A nanobody against an LPS-assembly lipoprotein

The surface this nanobody covers on its target, the LPS-assembly lipoprotein of Alsobacter, consists of two loops and the strands beside them, mixing nonpolar side chains with positive charges. All structures and changes in binding described here are computational predictions, not observations.

Target sequence: MSSSESFSRAARAAMLLGALALPLGGCLRPMYGEAKLGGGSVEAGLKGIVIDEVQDRLGHYLVEELRFELNGSGQQAPPRYRLSMTATENVQATIVNTTTGRATAATILATVNFTLTEIASKREVFKGTAFASASYDRSPDRFAALRAARDAEIRIAKTLAEQLRTRIGAKLATGT

Starting nanobody: EVQLVESGGGLVQAGGSLRLSCVASGINIEDDNMAWYRQPPGNERDWVATIWERRTFYADSVKGRFTVSRDNAKNTLYLQMNSLEPEDTATYYCWDGNNDIWGQGTLVTVSS

Structure prediction before any mutation:
Amino acid sequence: MSSSESFSRAARAAMLLGALALPLGGCLRPMYGEAKLGGGSVEAGLKGIVIDEVQDRLGHYLVEELRFELNGSGQQAPPRYRLSMTATENVQATIVNTTTGRATAATILATVNFTLTEIASKREVFKGTAFASASYDRSPDRFAALRAARDAEIRIAKTLAEQLRTRIGAKLATGT
Amino acid sequence: EVQLVESGGGLVQAGGSLRLSCVASGINIEDDNMAWYRQPPGNERDWVATIWERRTFYADSVKGRFTVSRDNAKNTLYLQMNSLEPEDTATYYCWDGNNDIWGQGTLVTVSS
Repeated sequence: MSSSESFSRAARAAMLLGALALPLGGCLRPMYGEAKLGGGSVEAGLKGIVIDEVQDRLGHYLVEELRFELNGSGQQAPPRYRLSMTATENVQATIVNTTTGRATAATILATVNFTLTEIASKREVFKGTAFASASYDRSPDRFAALRAARDAEIRIAKTLAEQLRTRIGAKLATGT
Repeated sequence: EVQLVESGGGLVQAGGSLRLSCVASGINIEDDNMAWYRQPPGNERDWVATIWERRTFYADSVKGRFTVSRDNAKNTLYLQMNSLEPEDTATYYCWDGNNDIWGQGTLVTVSS
């Protein structure tokens, strides 16, 4: 046991040096491309997404939130994918409280159609539709009502960005 | 035959500048995803810069010092390298991402 322990330390040191000096992993790993399949591979893929501008206000919020979700560090990565999106929103007024005769609420329903394209091949990798909604109170104070609507749109954008990051991440993990 | 041919490498002192060229033949690179990679001695090939359509992207280590550009009339990709450092010593490769074609590389050596 004790002489085996001393020998094990020397063998460990030799193996560590051998691992540094020899690309032994190369013979067992290179043909699989395994280095990119784990969380690192998905993270690298997400950082390589170039997001197209979306013209409306909700689109602007969405692009900002999604840029953070896909690459929060801001570290530049080689571009690999193009994400194109179209966003629409519908606003539905809710009923007036019949007891007080006051305060309506509104619900914003957003729909985003998106397409992920591989830049090099121009191949469509993934496309889909995402939905989110948020409600806000419509204050009689016009500025407060506007701020509440903008906050609801920002909450929608965060929800959509999380959905897109999750769905795109899952797609990259299972094979693109 | 489709080829990418790099040129412009050489020996330069730290703080100097070089301009690399990558001439494409057999393909039109105007709208392609084109990139520069470099392989330092004894190391893996690292991404340097990309031009795609009219947008440019840079590795953090070269941002502000290197500029990638494309001359469509000459079907040529460029890498302007300024404020060179010894760590920039590498073989530089041109890559066409749309066709997955590499050039042969051009060696850049930056001396202290």

Residues are numbered sequentially along each chain, without an antibody scheme. The binder's framework Trp47 lies along the target loop from Gln76 to Pro79. In CDR2, Thr50 meets target Pro79, Phe57 covers Val50 and Pro79, Trp52 rests against Val50, Arg82 and Ile119, and Glu53 forms a salt bridge with Arg82. CDR1's Asn33 leans on target Ile119. Edits are always to the binder, and each trial is built on and compared with the best design so far, initially the starting one.

Trial 1 is Tyr58→Ser/Asn98→Phe. Tyr58 in CDR2 grazes target Gln76, and Asn98 in CDR3 brushes target Ile119, Ala120 and Lys122. The pair is predicted to be very damaging, and no reliable binding pose emerges. Such light contacts do not explain so large a loss.

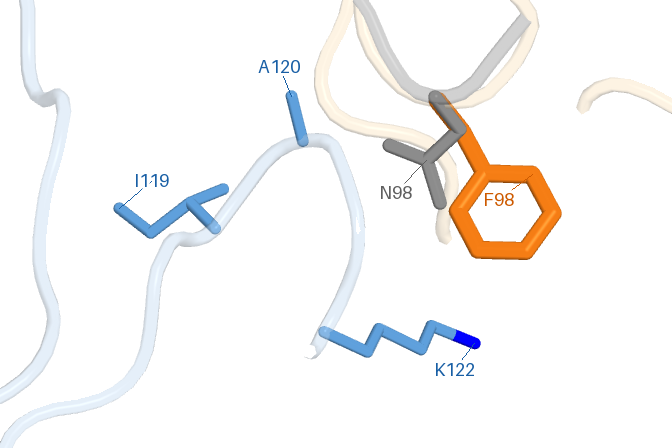
Asn98→Phe beside target Ile119, Ala120 and Lys122, with the old side chain gray, the new one orange and target residues blue. Throughout, dashed lines are the polar contacts of just the one model drawn; the description keeps to bonds found in a majority of the models.

Trial 2 is Arg55→Ile/Phe57→Leu, both in CDR2. Arg55 skims target Val50 and Ile51, while Phe57 sits against Val50 and Pro79. The variant ranks far lower and cannot be placed with confidence. Aromatic faces stack well on proline, so losing the ring may matter, though so may losing the arginine.

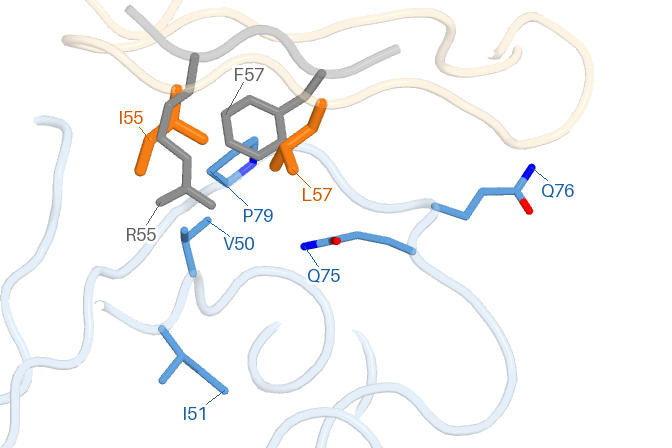
Arg55→Ile/Phe57→Leu near target Val50, Ile51 and Pro79.

Trial 3, Asn33→Val/Glu53→Gly/Asn98→Asp, alters the binder's contact with target Ile119, its salt bridge to Arg82 and its light touch on the Lys122 loop. The result is computed to be strongly unfavorable, with no dependable pose. Glycine cannot pair with arginine, making the lost bridge a plausible cause.

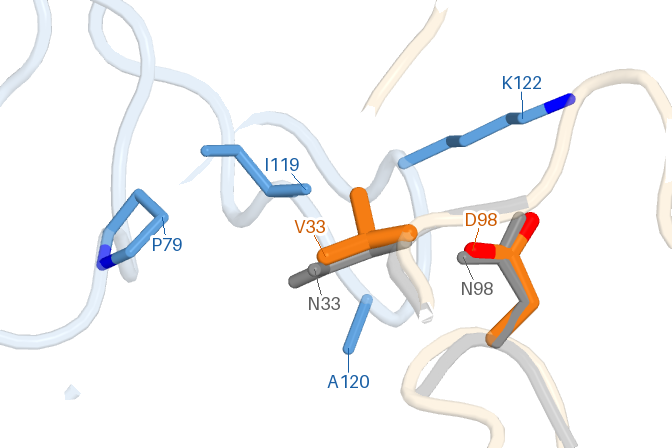
Asn33→Val and Asn98→Asp near target Ile119, Ala120 and Lys122.

Trial 4, Arg55→Gly/Phe57→Leu, returns to the residues over target Val50, Ile51 and Pro79. This is expected to be a much weaker binder, and its placement is uncertain. Both the charge and the ring are gone again, so their effects remain entangled.

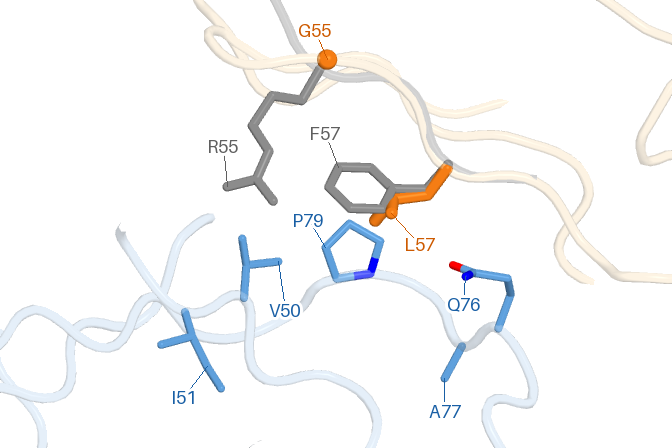
Arg55→Gly/Phe57→Leu near target Val50, Ile51 and Pro79.

Trial 5 is Trp52→Asn/Phe57→Val. The two old rings together cover target Val50, Pro79, Arg82 and Ile119. The edits are predicted to be severely harmful, leaving no credible complex. Smaller side chains probably cannot bury the same nonpolar patch.

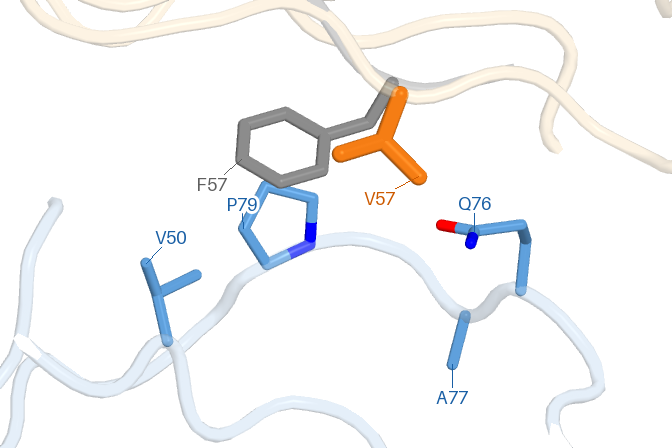
Phe57→Val beside target Val50 and Pro79.

Trial 6 is Glu53→Gly/Asn99→Tyr/Asp100→Asn. Glu53 pairs with target Arg82, whereas the two CDR3 residues have no lasting contact. The design ranks much lower, without a settled pose. As only Glu53 steadily engaged the target, suspicion falls on its removal.

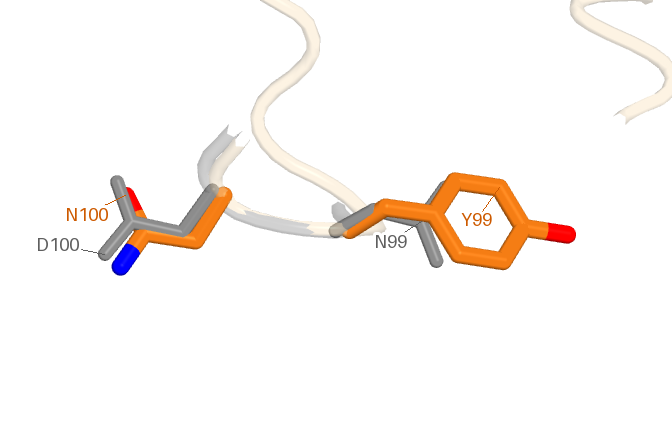
Asn99→Tyr and Asp100→Asn, with no target residue close enough to be drawn.

Trial 7, Glu53→Trp/Asn98→Leu, replaces the partner of target Arg82 and the residue bordering Ile119, Ala120 and Lys122. It is computed to be highly unfavorable, and no trustworthy pose is found. Tryptophan can stack on arginine but offers no opposite charge, so this site may need an acid more than bulk.

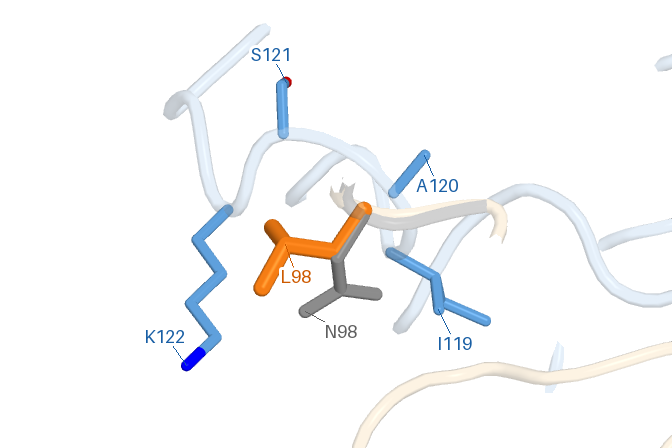
Asn98→Leu beside target Ile119, Ala120, Ser121 and Lys122.

Trial 8 is Tyr58→Val/Asn98→Asp, at the light contacts with target Gln76 and the Lys122 loop. The pair is predicted to be tolerated, ranking about level, and is not carried forward. Val58 still grazes Gln76, Asp98 forms a salt bridge with Lys122, and binder Asp60 gains a hydrogen bond to the Gln76 backbone. Exposed polar pairs compete with water, which may be why they bring no net gain.

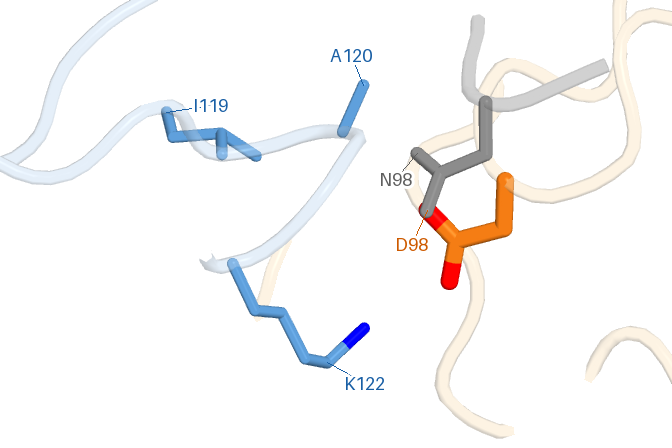
Asn98→Asp beside target Ile119, Ala120 and Lys122.

Trial 9 is Arg55→Val/Tyr58→His. The old residues only skim the target, at Val50 and Ile51 and at Gln76 respectively. A far weaker binder is expected, with no convincing pose. The contacts offer little explanation; Arg55 might help shape CDR2.

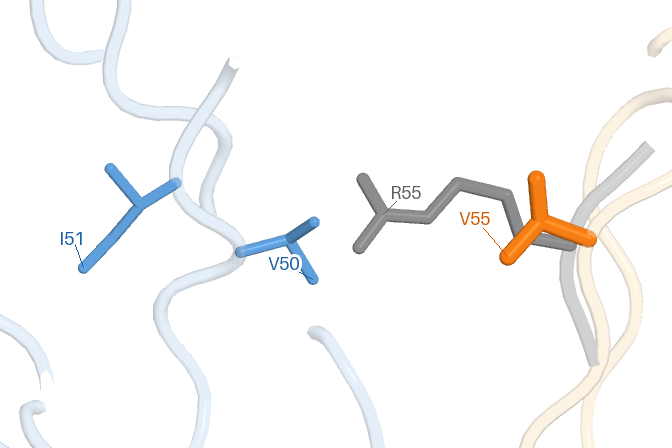
Arg55→Val beside target Val50 and Ile51.

Trial 10 is Glu30→Asp/Asn98→Tyr. Glu30 in CDR1 has no steady partner, and Asn98 brushes target Ile119, Ala120 and Lys122. The pair is predicted to be advantageous and becomes the best design so far. Asp30 remains free of the target, while Tyr98 lightly meets Ala120 and Ser121. A ring with a polar tip may suit this loop, but the contact is slight and neither edit is tested alone.

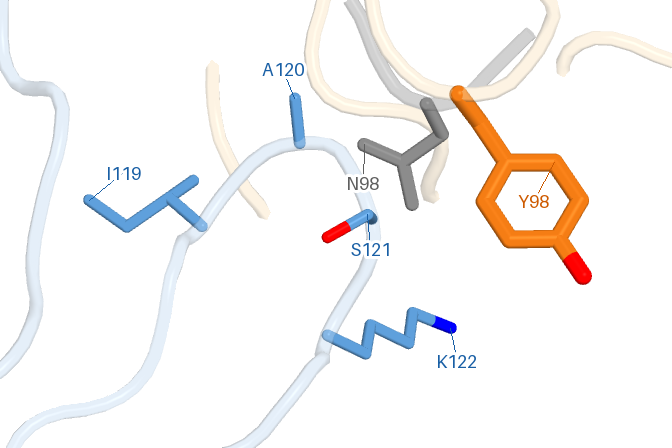
Asn98→Tyr beside target Ile119, Ala120, Ser121 and Lys122.

Trial 11 is Thr50→Phe/Tyr58→Leu/Trp95→Phe. Binder Thr50 rests on target Pro79, Tyr58 grazes Gln76, and Trp95 in CDR3 just reaches Ala120. The variant ranks far lower and has no reliable pose. A large ring at binder position 50 could crowd Pro79, although the other edits may contribute.

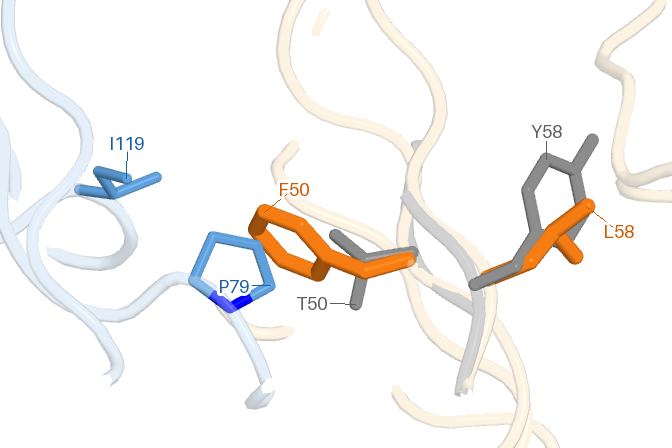
Thr50→Phe and Tyr58→Leu near target Pro79 and Ile119.

Trial 12 is Arg55→Asn/Gly97→Leu. Arg55 now skims only target Val50, and Gly97 in CDR3 just meets Ala120. The edits are predicted to be very harmful, and the binder cannot be confidently positioned. Leucine may strain a loop that relies on glycine's flexibility, and the charge at 55 is also lost.

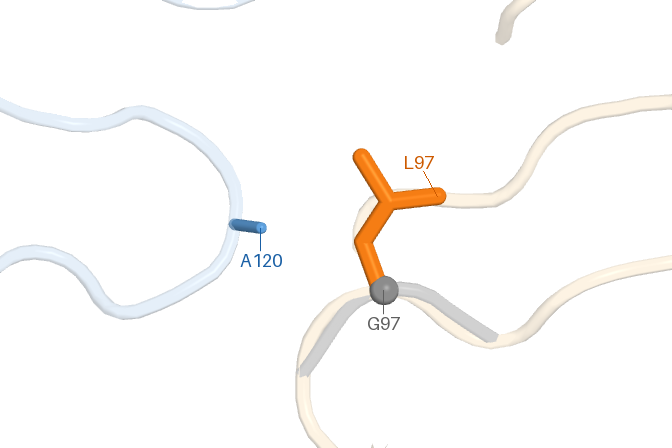
Gly97→Leu beside target Ala120.

Trial 13 is Asn33→Val/Asp100→Asn. Asn33 now lies against target Ile119 and Ala120, and Asp100 has no steady contact. This is computed to be favorable, and both edits join the best design so far. Val33 keeps the same neighbors, and Asn100 stays unengaged. Valine plausibly matches these nonpolar residues better than an amide does. Both edits appeared earlier alongside Glu53→Gly, which strengthens the case against that glycine.

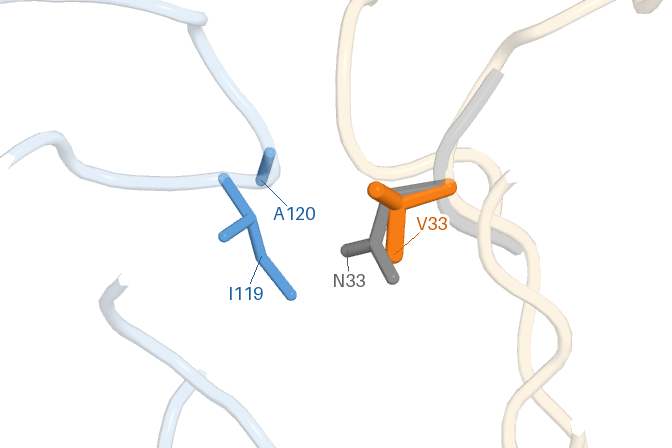
Asn33→Val beside target Ile119 and Ala120.

Trial 14, Arg55→Tyr/Asn100→Phe, changes the residue grazing target Val50 and one with no lasting partner. It is expected to be a much weaker binder, lacking a dependable pose. The contacts do not say why, but once more position 55 is uncharged.

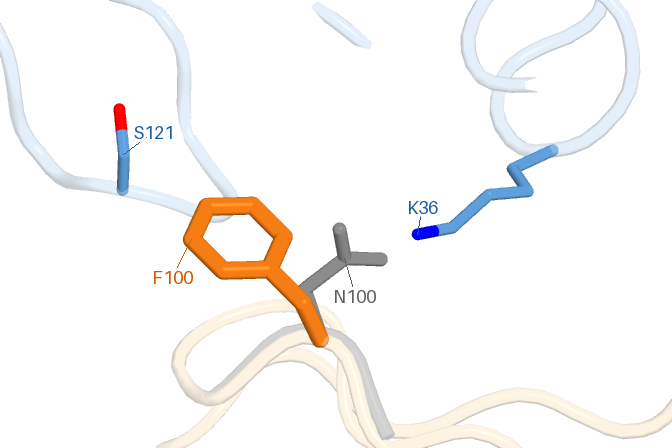
Asn100→Phe near target Lys36 and Ser121.

Trial 15 is Arg55→Lys/Tyr58→Phe, at the light contacts with target Val50 and Gln76. The pair is predicted to be harmless but no better, so it is not kept. The pose shifts, yet both contacts persist. Lysine is the only replacement tried at 55 that stays positive and the only one tolerated, suggesting that a long basic side chain matters there.

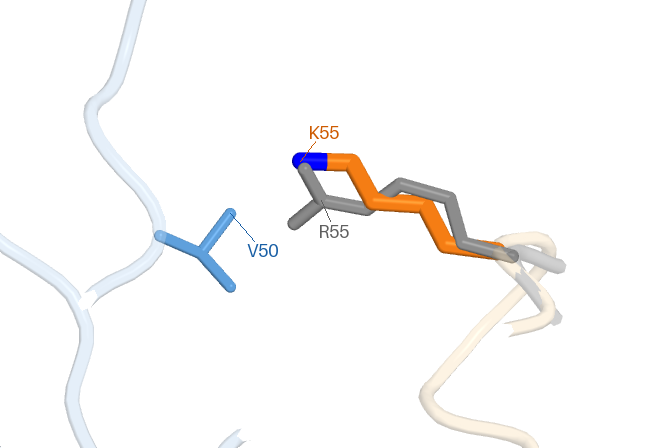
Arg55→Lys beside target Val50.

Trial 16 is Ile29→Leu/Thr50→Ser/Asn99→Arg. Binder Thr50 rests on target Pro79, while Ile29 in CDR1 and Asn99 in CDR3 have no steady contacts. The variant ranks higher and becomes the best design so far. Ser50 still meets Pro79, and Leu29 and Arg99 stay unengaged, but the pose shifts and the binder's unedited Asp32 gains a salt bridge with target Lys122. The smaller serine may let the binder settle differently, though no single edit can be credited.

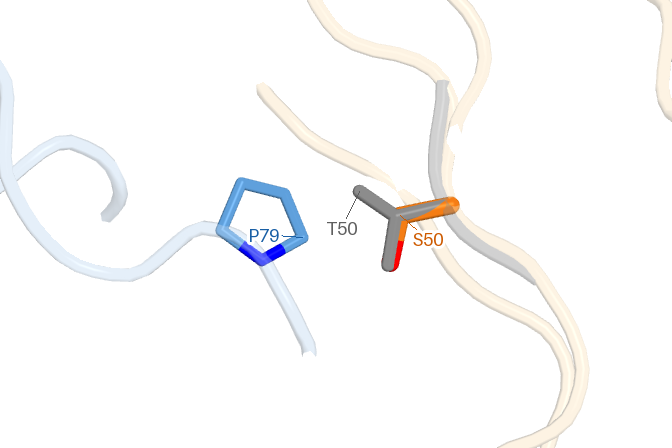
Thr50→Ser beside target Pro79.

The best design overall carries the edits of trials 10, 13 and 16. It is expected to be a far stronger binder than the start, and its interface is predicted with confidence.

Final nanobody: EVQLVESGGGLVQAGGSLRLSCVASGINLDDDVMAWYRQPPGNERDWVASIWERRTFYADSVKGRFTVSRDNAKNTLYLQMNSLEPEDTATYYCWDGYRNIWGQGTLVTVSS

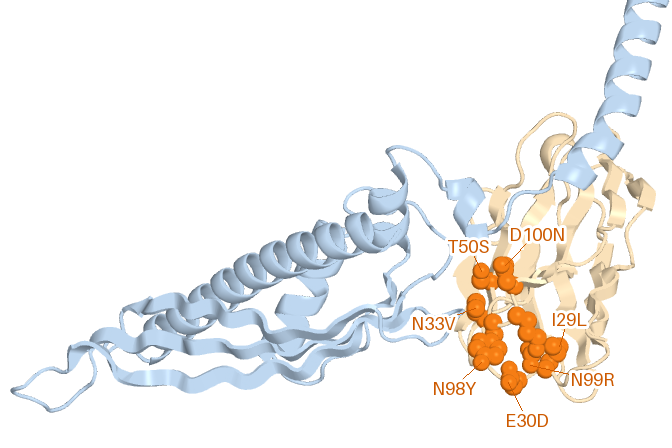
The whole final complex, with the target pale blue, the binder pale orange and side chains that differ from the start as orange spheres.

The predictions favor an aromatic core on this target: binder Trp47 along Gln76 to Pro79, Trp52 over Val50, Arg82 and Ile119, and Phe57 over Val50 and Pro79. Acids flank it, with binder Glu53 pairing with Arg82 and Asp32 with Lys122, while Asp60 hydrogen-bonds to the Gln76 backbone. Small side chains appear to suit binder position 50, against Pro79, and position 33, where nonpolar valine meets Ile119 and Ala120. Binder Trp95 on target Ala120, Tyr98 on Ser121 and Lys122, and Tyr37 on Tyr32 complete the interface.

Since edits always came in groups, the cautions are inferences. The predictions discourage removing the acid at binder position 53, shrinking the rings at 52 and 57, losing the positive charge at 55, and adding bulk at 50 or 97. Position 58 shows no simple rule, and position 55 suggests that even a residue in slight contact with the target can be hard to replace.